Client: What surface does this minibinder cover on its target, a phage-related protein from the Terrabacteria group?

The target: MRWTVLLSDEVRTWYVGLSPSGKAATDRIIERLATYGYMLRMPHSKPLGDGLHELRFVAEDVSRRITYVLDREHQAVTLTTFRKQRLNERAEILRARRAQSAHEKARAADKHEAMKKGRKKP

The starting binder: GKRLLYRFKDKSGDIVYLFKTDNSLDKDWPYLEVTESGRITFHDPKSVREIFARAKRGEIEQIP

Predicted complex (target, then binder):
Amino acid sequence: MRWTVLLSDEVRTWYVGLSPSGKAATDRIIERLATYGYMLRMPHSKPLGDGLHELRFVAEDVSRRITYVLDREHQAVTLTTFRKQRLNERAEILRARRAQSAHEKARAADKHEAMKKGRKKP
Amino acid sequence: GKRLLYRFKDKSGDIVYLFKTDNSLDKDWPYLEVTESGRITFHDPKSVREIFARAKRGEIEQIP
């Protein structure tokens, strides 16, 4: 079964700005994510704990990361992207956890609003 | 590469692009659906034939 990949605004905006070869490299890693979901492992994905994961690949000659979460509806939801540098990983992981938290909060709010509208049928 | 086959609006109003890919990781899934909202889904030929069948039945709005 294939996973649907949902690009966050950050990841989509970054992607649009890539060279053709950068886009091709990103397309390949996205296809792997869609193919394997939670079965995707090193060297292409690393779990970061608490349901957070990172894709690992090279685009435009730099080491690139895209963070994501998996859900029960076979959706891989991307969150942030960053270039891997010697000392930046801790800060970027914290930023990704904040994005994860915001995503989970927004999803809970959407479910709450859907329940209210369902209960208030005319 | 990829080649655009079809463009339509789904029932949520999102604009959907359906491509045929030449360099798919899995040859059994050579079709790519991409939406303006950022949703990406790979399809096999059966799924794509169903999309076209729905369009022929008037169940989805094709955009030229």

Consultant: It covers an exposed strand edge and the neighbouring helix. The binder's fourth strand pairs with the backbone of target Val5 and Leu7, while a binder loop rests against target Glu31 and Arg32. All structures and binding outcomes here are computed, not measured.

Client: With that as the baseline, what does R39F/I40H/F42H do?

Consultant: It is predicted to bind far worse, with no reliable pose. Binder Ile40 originally meets target Leu7 and Ile30, and binder Phe42 meets target Arg2, Glu31 and Ala34. Histidine may be too polar for both places.

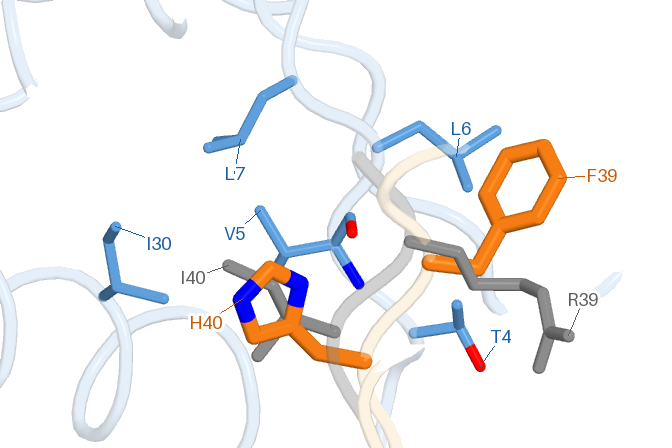
R39F/I40H overlaid on the baseline pose, with old side chains gray, new ones orange, and target residues, including Leu6 and Ile30, blue. Throughout, dashed lines are the polar contacts of just the one model drawn; the text counts only contacts that most of the models share.

Client: And L25H/R39G/F42H?

Consultant: Predicted affinity decreases sharply, and the placement is uncertain. Besides changing Phe42, this removes binder Leu25 from the target helix and binder Arg39 from target Thr4 and Leu6, so several losses could contribute.

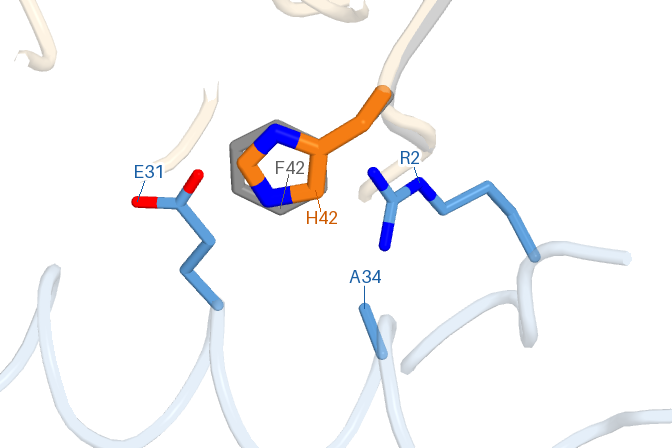
F42H overlaid on the baseline pose near target Arg2, Glu31 and Ala34.

Client: What about F42M alone?

Consultant: It ranks far lower and finds no convincing pose. Methionine is hydrophobic too, which suggests that this patch of helix favors a broad, rigid ring.

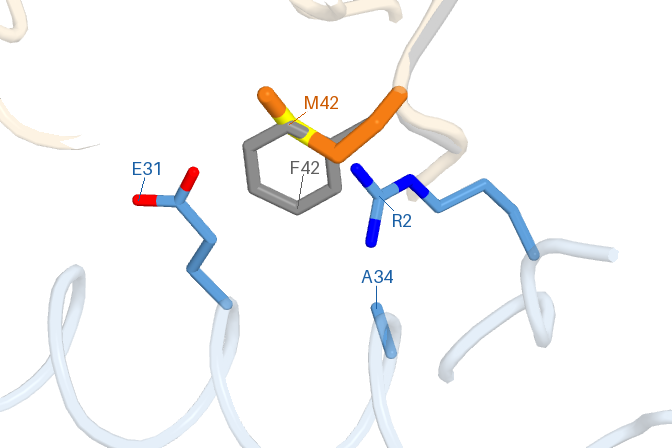
F42M superimposed on the baseline pose beside target Arg2, Glu31 and Ala34.

Client: How does D26E/W29H/F42L fare?

Consultant: It is predicted to weaken binding, and its contacts are unreliable. Binder Asp26 only grazed the target, so losing the Phe42 ring, or binder Trp29 against target Arg2, seems the likelier cause.

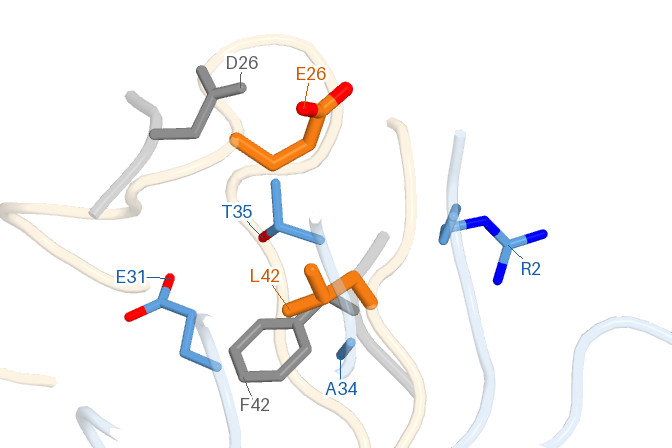
D26E/F42L with target Arg2, Glu31, Ala34 and Thr35.

Client: What happens with I40M?

Consultant: The modelled interface improves greatly, making this the baseline. Binder Met40 keeps the backbone hydrogen bond to target Val5 and still touches target Leu7 and Ile30, where its longer, unbranched chain may fit better. Elsewhere, binder Lys2 gains a salt bridge to target Asp27 and a hydrogen bond to target Tyr15, while binder Thr41 loses its hydrogen bond to target Thr4.

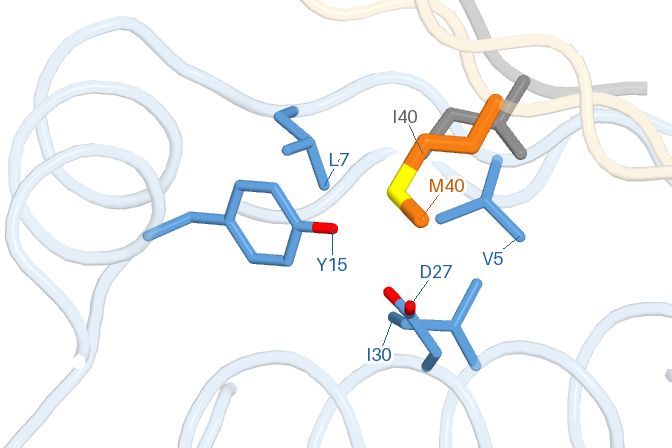
I40M among target Val5, Leu7, Tyr15 and Ile30.

Client: And F42S on that baseline?

Consultant: It is predicted to bind much worse, without a dependable pose. Small, polar serine probably cannot cover target Ile30, Glu31 and Ala34 as the ring does.

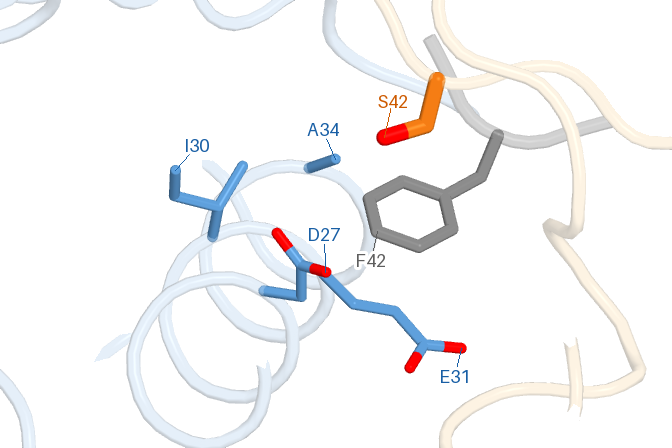
F42S beside target Ile30, Glu31 and Ala34.

Client: What does E36Y change?

Consultant: Predicted affinity is about the same, and the swap is not kept. Either side chain in this binder loop only brushes target Arg12.

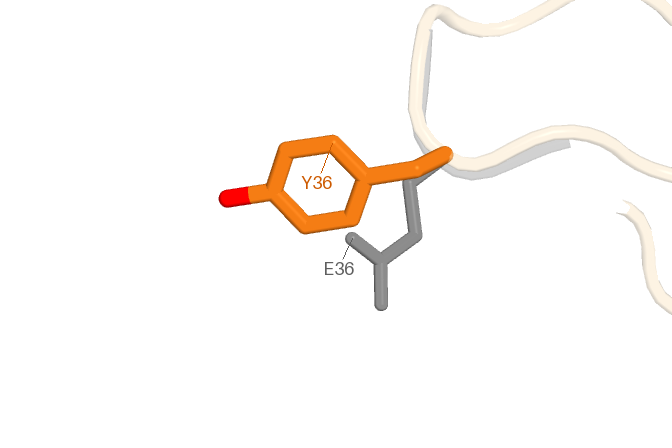
E36Y, with no target residue near enough to draw.

Client: How about T21R/W29Y/M40F?

Consultant: This step ranks higher and becomes the baseline. Arg21, on the binder's second strand, forms a salt bridge with target Glu31, where threonine had no steady contact. Binder Phe40 keeps methionine's contacts and adds target Tyr15, while binder Tyr29 lies against target Arg2 as tryptophan did. Charge pairing and aromatic packing may both help, but their effects are not separated.

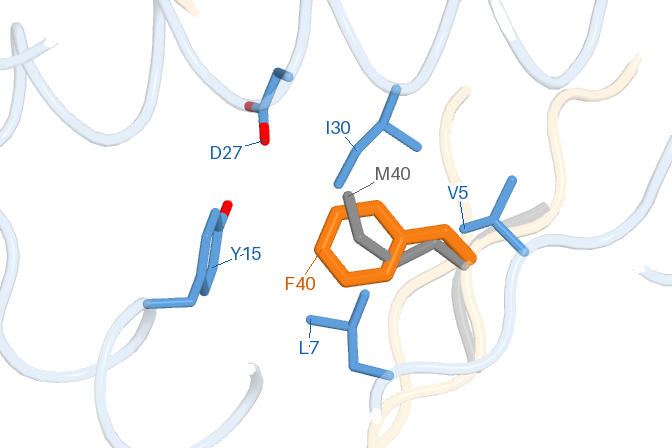
M40F among target Val5, Leu7, Tyr15 and Ile30.

Client: What comes of G38D/R39Y/F42K?

Consultant: The modelled interface deteriorates severely, leaving no trustworthy pose. All three swaps sit on the pairing strand. Lysine in place of the Phe42 ring is a plausible cause, though aspartate near target Leu7 could also hurt.

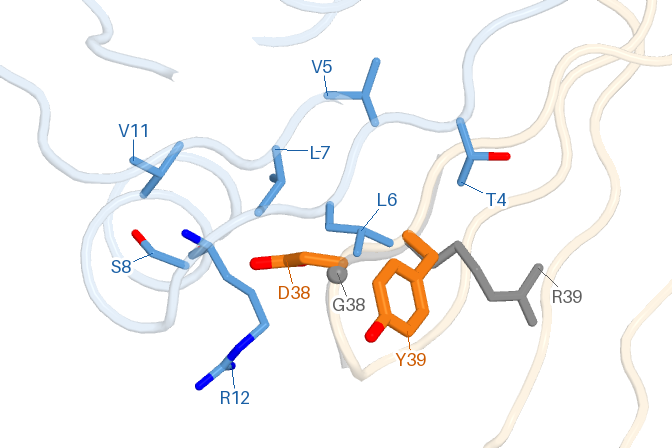
G38D/R39Y overlaid on the baseline pose near target Thr4, Leu6, Leu7 and Arg12.

Client: And K2L/Y29F/L32A?

Consultant: Predicted affinity decreases steeply. Leu2, on the binder's first strand, cannot keep the salt bridge to target Asp27, probably the main cost. Binder Phe29 still meets target Arg2, and binder Ala32 gives up only a glancing contact.

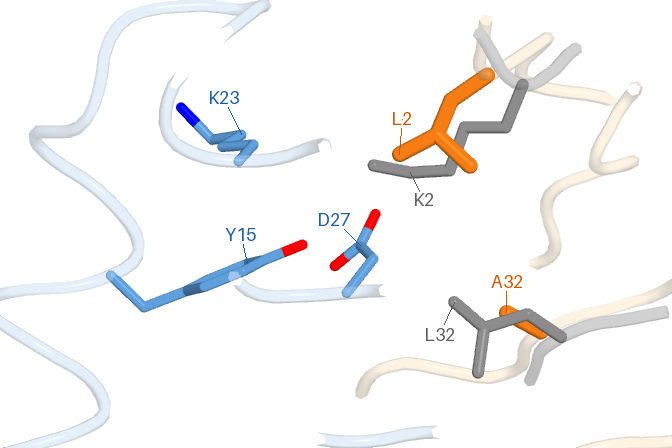
K2L/L32A near target Tyr15, Lys23 and Asp27.

Client: Where does K2A/S24A/F40L land?

Consultant: It ranks far lower. The bridge to target Asp27 disappears again, and binder Leu40 touches target Leu7 and Ile30 but misses Tyr15. Both losses may matter, whereas binder position 24 stays marginal.

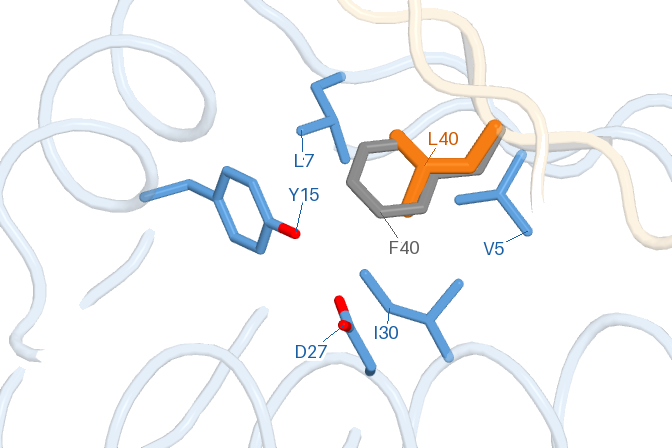
F40L among target Val5, Leu7, Tyr15 and Ile30.

Client: What about K2Q/L25F/F40D?

Consultant: It is predicted to weaken binding greatly, and no pose is credible. Burying aspartate against target Leu7 and Ile30 would likely be costly, but the binder also loses its Lys2 charge and gains bulk at position 25.

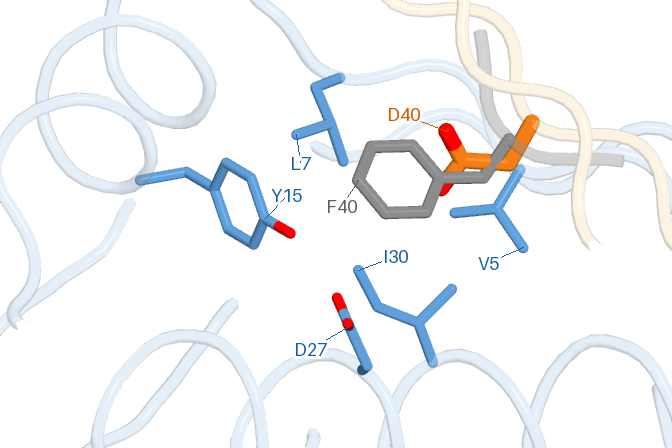
F40D overlaid on the baseline pose near target Leu7, Tyr15 and Ile30.

Client: What does R21K do?

Consultant: It ranks about level, so binder Arg21 stays. Lysine also bridges to target Glu31, suggesting that either positive side chain serves.

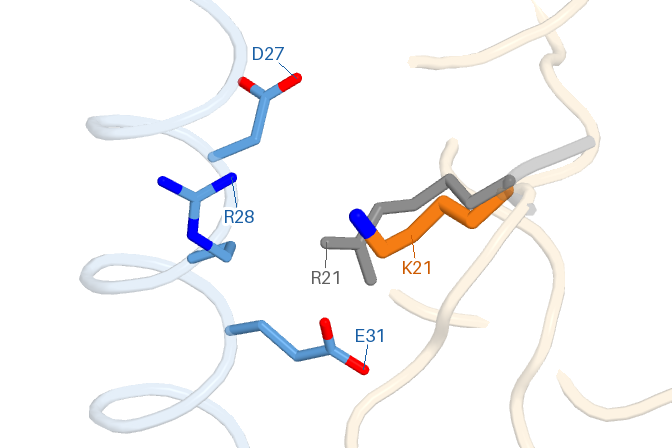
R21K near target Asp27, Arg28 and Glu31.

Client: And K2S/D26R/S37K?

Consultant: This variant is predicted to bind worse. Binder Ser2 loses the bridge to target Asp27, and binder Arg26 trades aspartate's bridge to target Arg2 for contact with target Thr35. The lost charge pairs probably explain it, as binder position 37 remains peripheral.

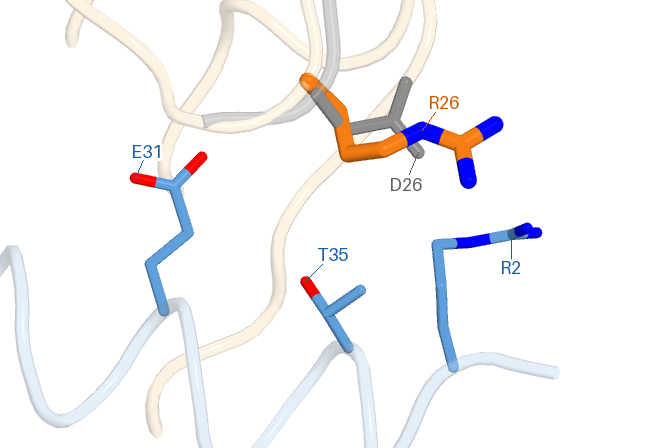
D26R near target Arg2, Glu31 and Thr35.

Client: How does V16I/N23D/G38Y fare?

Consultant: Predicted affinity increases, and all three swaps enter the baseline. Binder Tyr38 retains glycine's backbone hydrogen bond to target Leu7 and lays its ring against target Leu7, Arg12, Tyr15 and Val16. Binder Asp23, at a previously unengaged loop position, pairs with target Arg28. Either gain could be responsible, while binder position 16 has no steady target contact before or after.

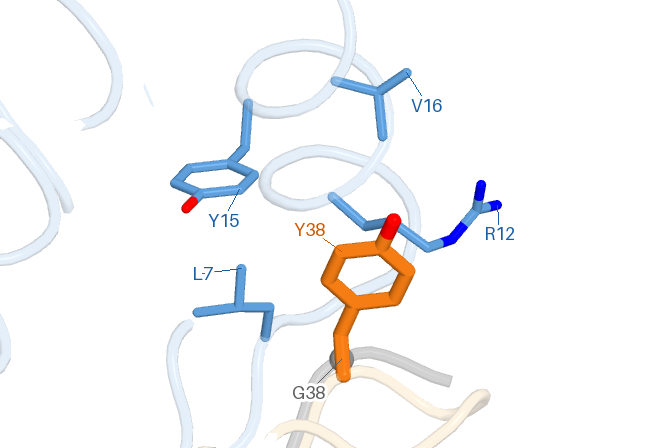
G38Y beside target Leu7, Arg12, Tyr15 and Val16.

Client: What happens with R39L?

Consultant: Predicted binding is essentially unchanged, so binder Arg39 remains. Leucine keeps target Thr4 and adds target Leu6 and Gln75. The contacts do not explain why that brings no gain.

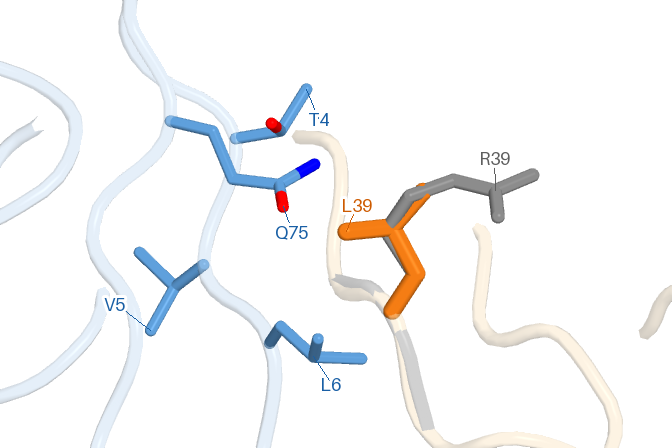
R39L near target Thr4, Leu6 and Gln75.

Client: And R21N/D23L/F42S?

Consultant: The modelled interface deteriorates badly, with no settled pose. The binder loses the charges that paired with target Glu31 and Arg28, but F42S alone was already very damaging, so their share is unclear.

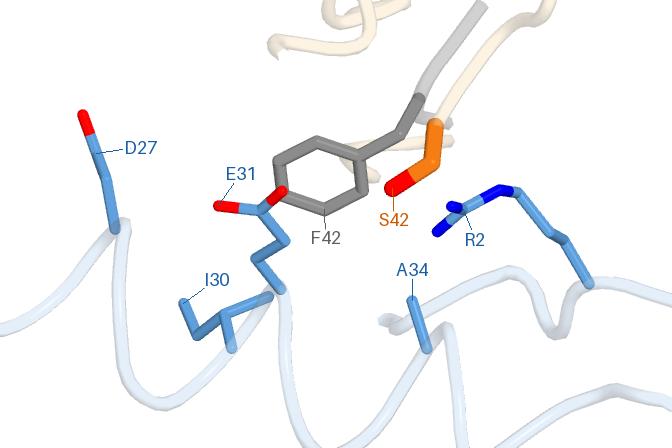
F42S overlaid on the baseline pose near target Ile30, Glu31 and Ala34.

Client: Which design ranks highest overall?

Consultant: The one carrying V16I/T21R/N23D/W29Y/G38Y/I40F, which is predicted to bind far better than the start.

Its sequence: GKRLLYRFKDKSGDIIYLFKRDDSLDKDYPYLEVTESYRFTFHDPKSVREIFARAKRGEIEQIP

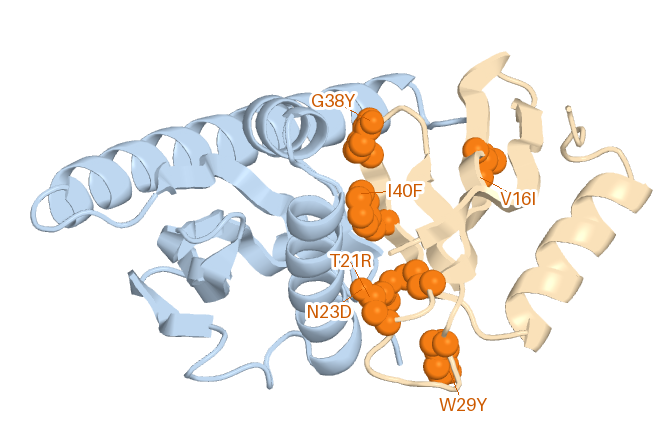
The whole complex, target pale blue and binder pale orange, with side chains that differ from the start as orange spheres.

Client: So what does this target want from a binder?

Consultant: The predictions favor a strand paired with target Val5 and Leu7, with aromatic side chains at alternating binder positions 38, 40 and 42. Phe42 has the clearest support, since even methionine ranks far lower. At position 40, methionine outranks isoleucine by itself, while Phe40, like Tyr38, is supported only alongside other swaps.

Around that core, they favor complementary charges: binder Lys2 with target Asp27, binder Arg21 or Lys21 with target Glu31, binder Asp23 with target Arg28, and binder Asp26 with target Arg2. Binder Leu25 and Tyr29 supply loop packing, and positions 36 and 39 tolerate the single swaps tried. The predictions argue against replacing Phe42, putting polar groups at position 40, or removing the charge of Lys2, though those last two cautions rest on combined swaps.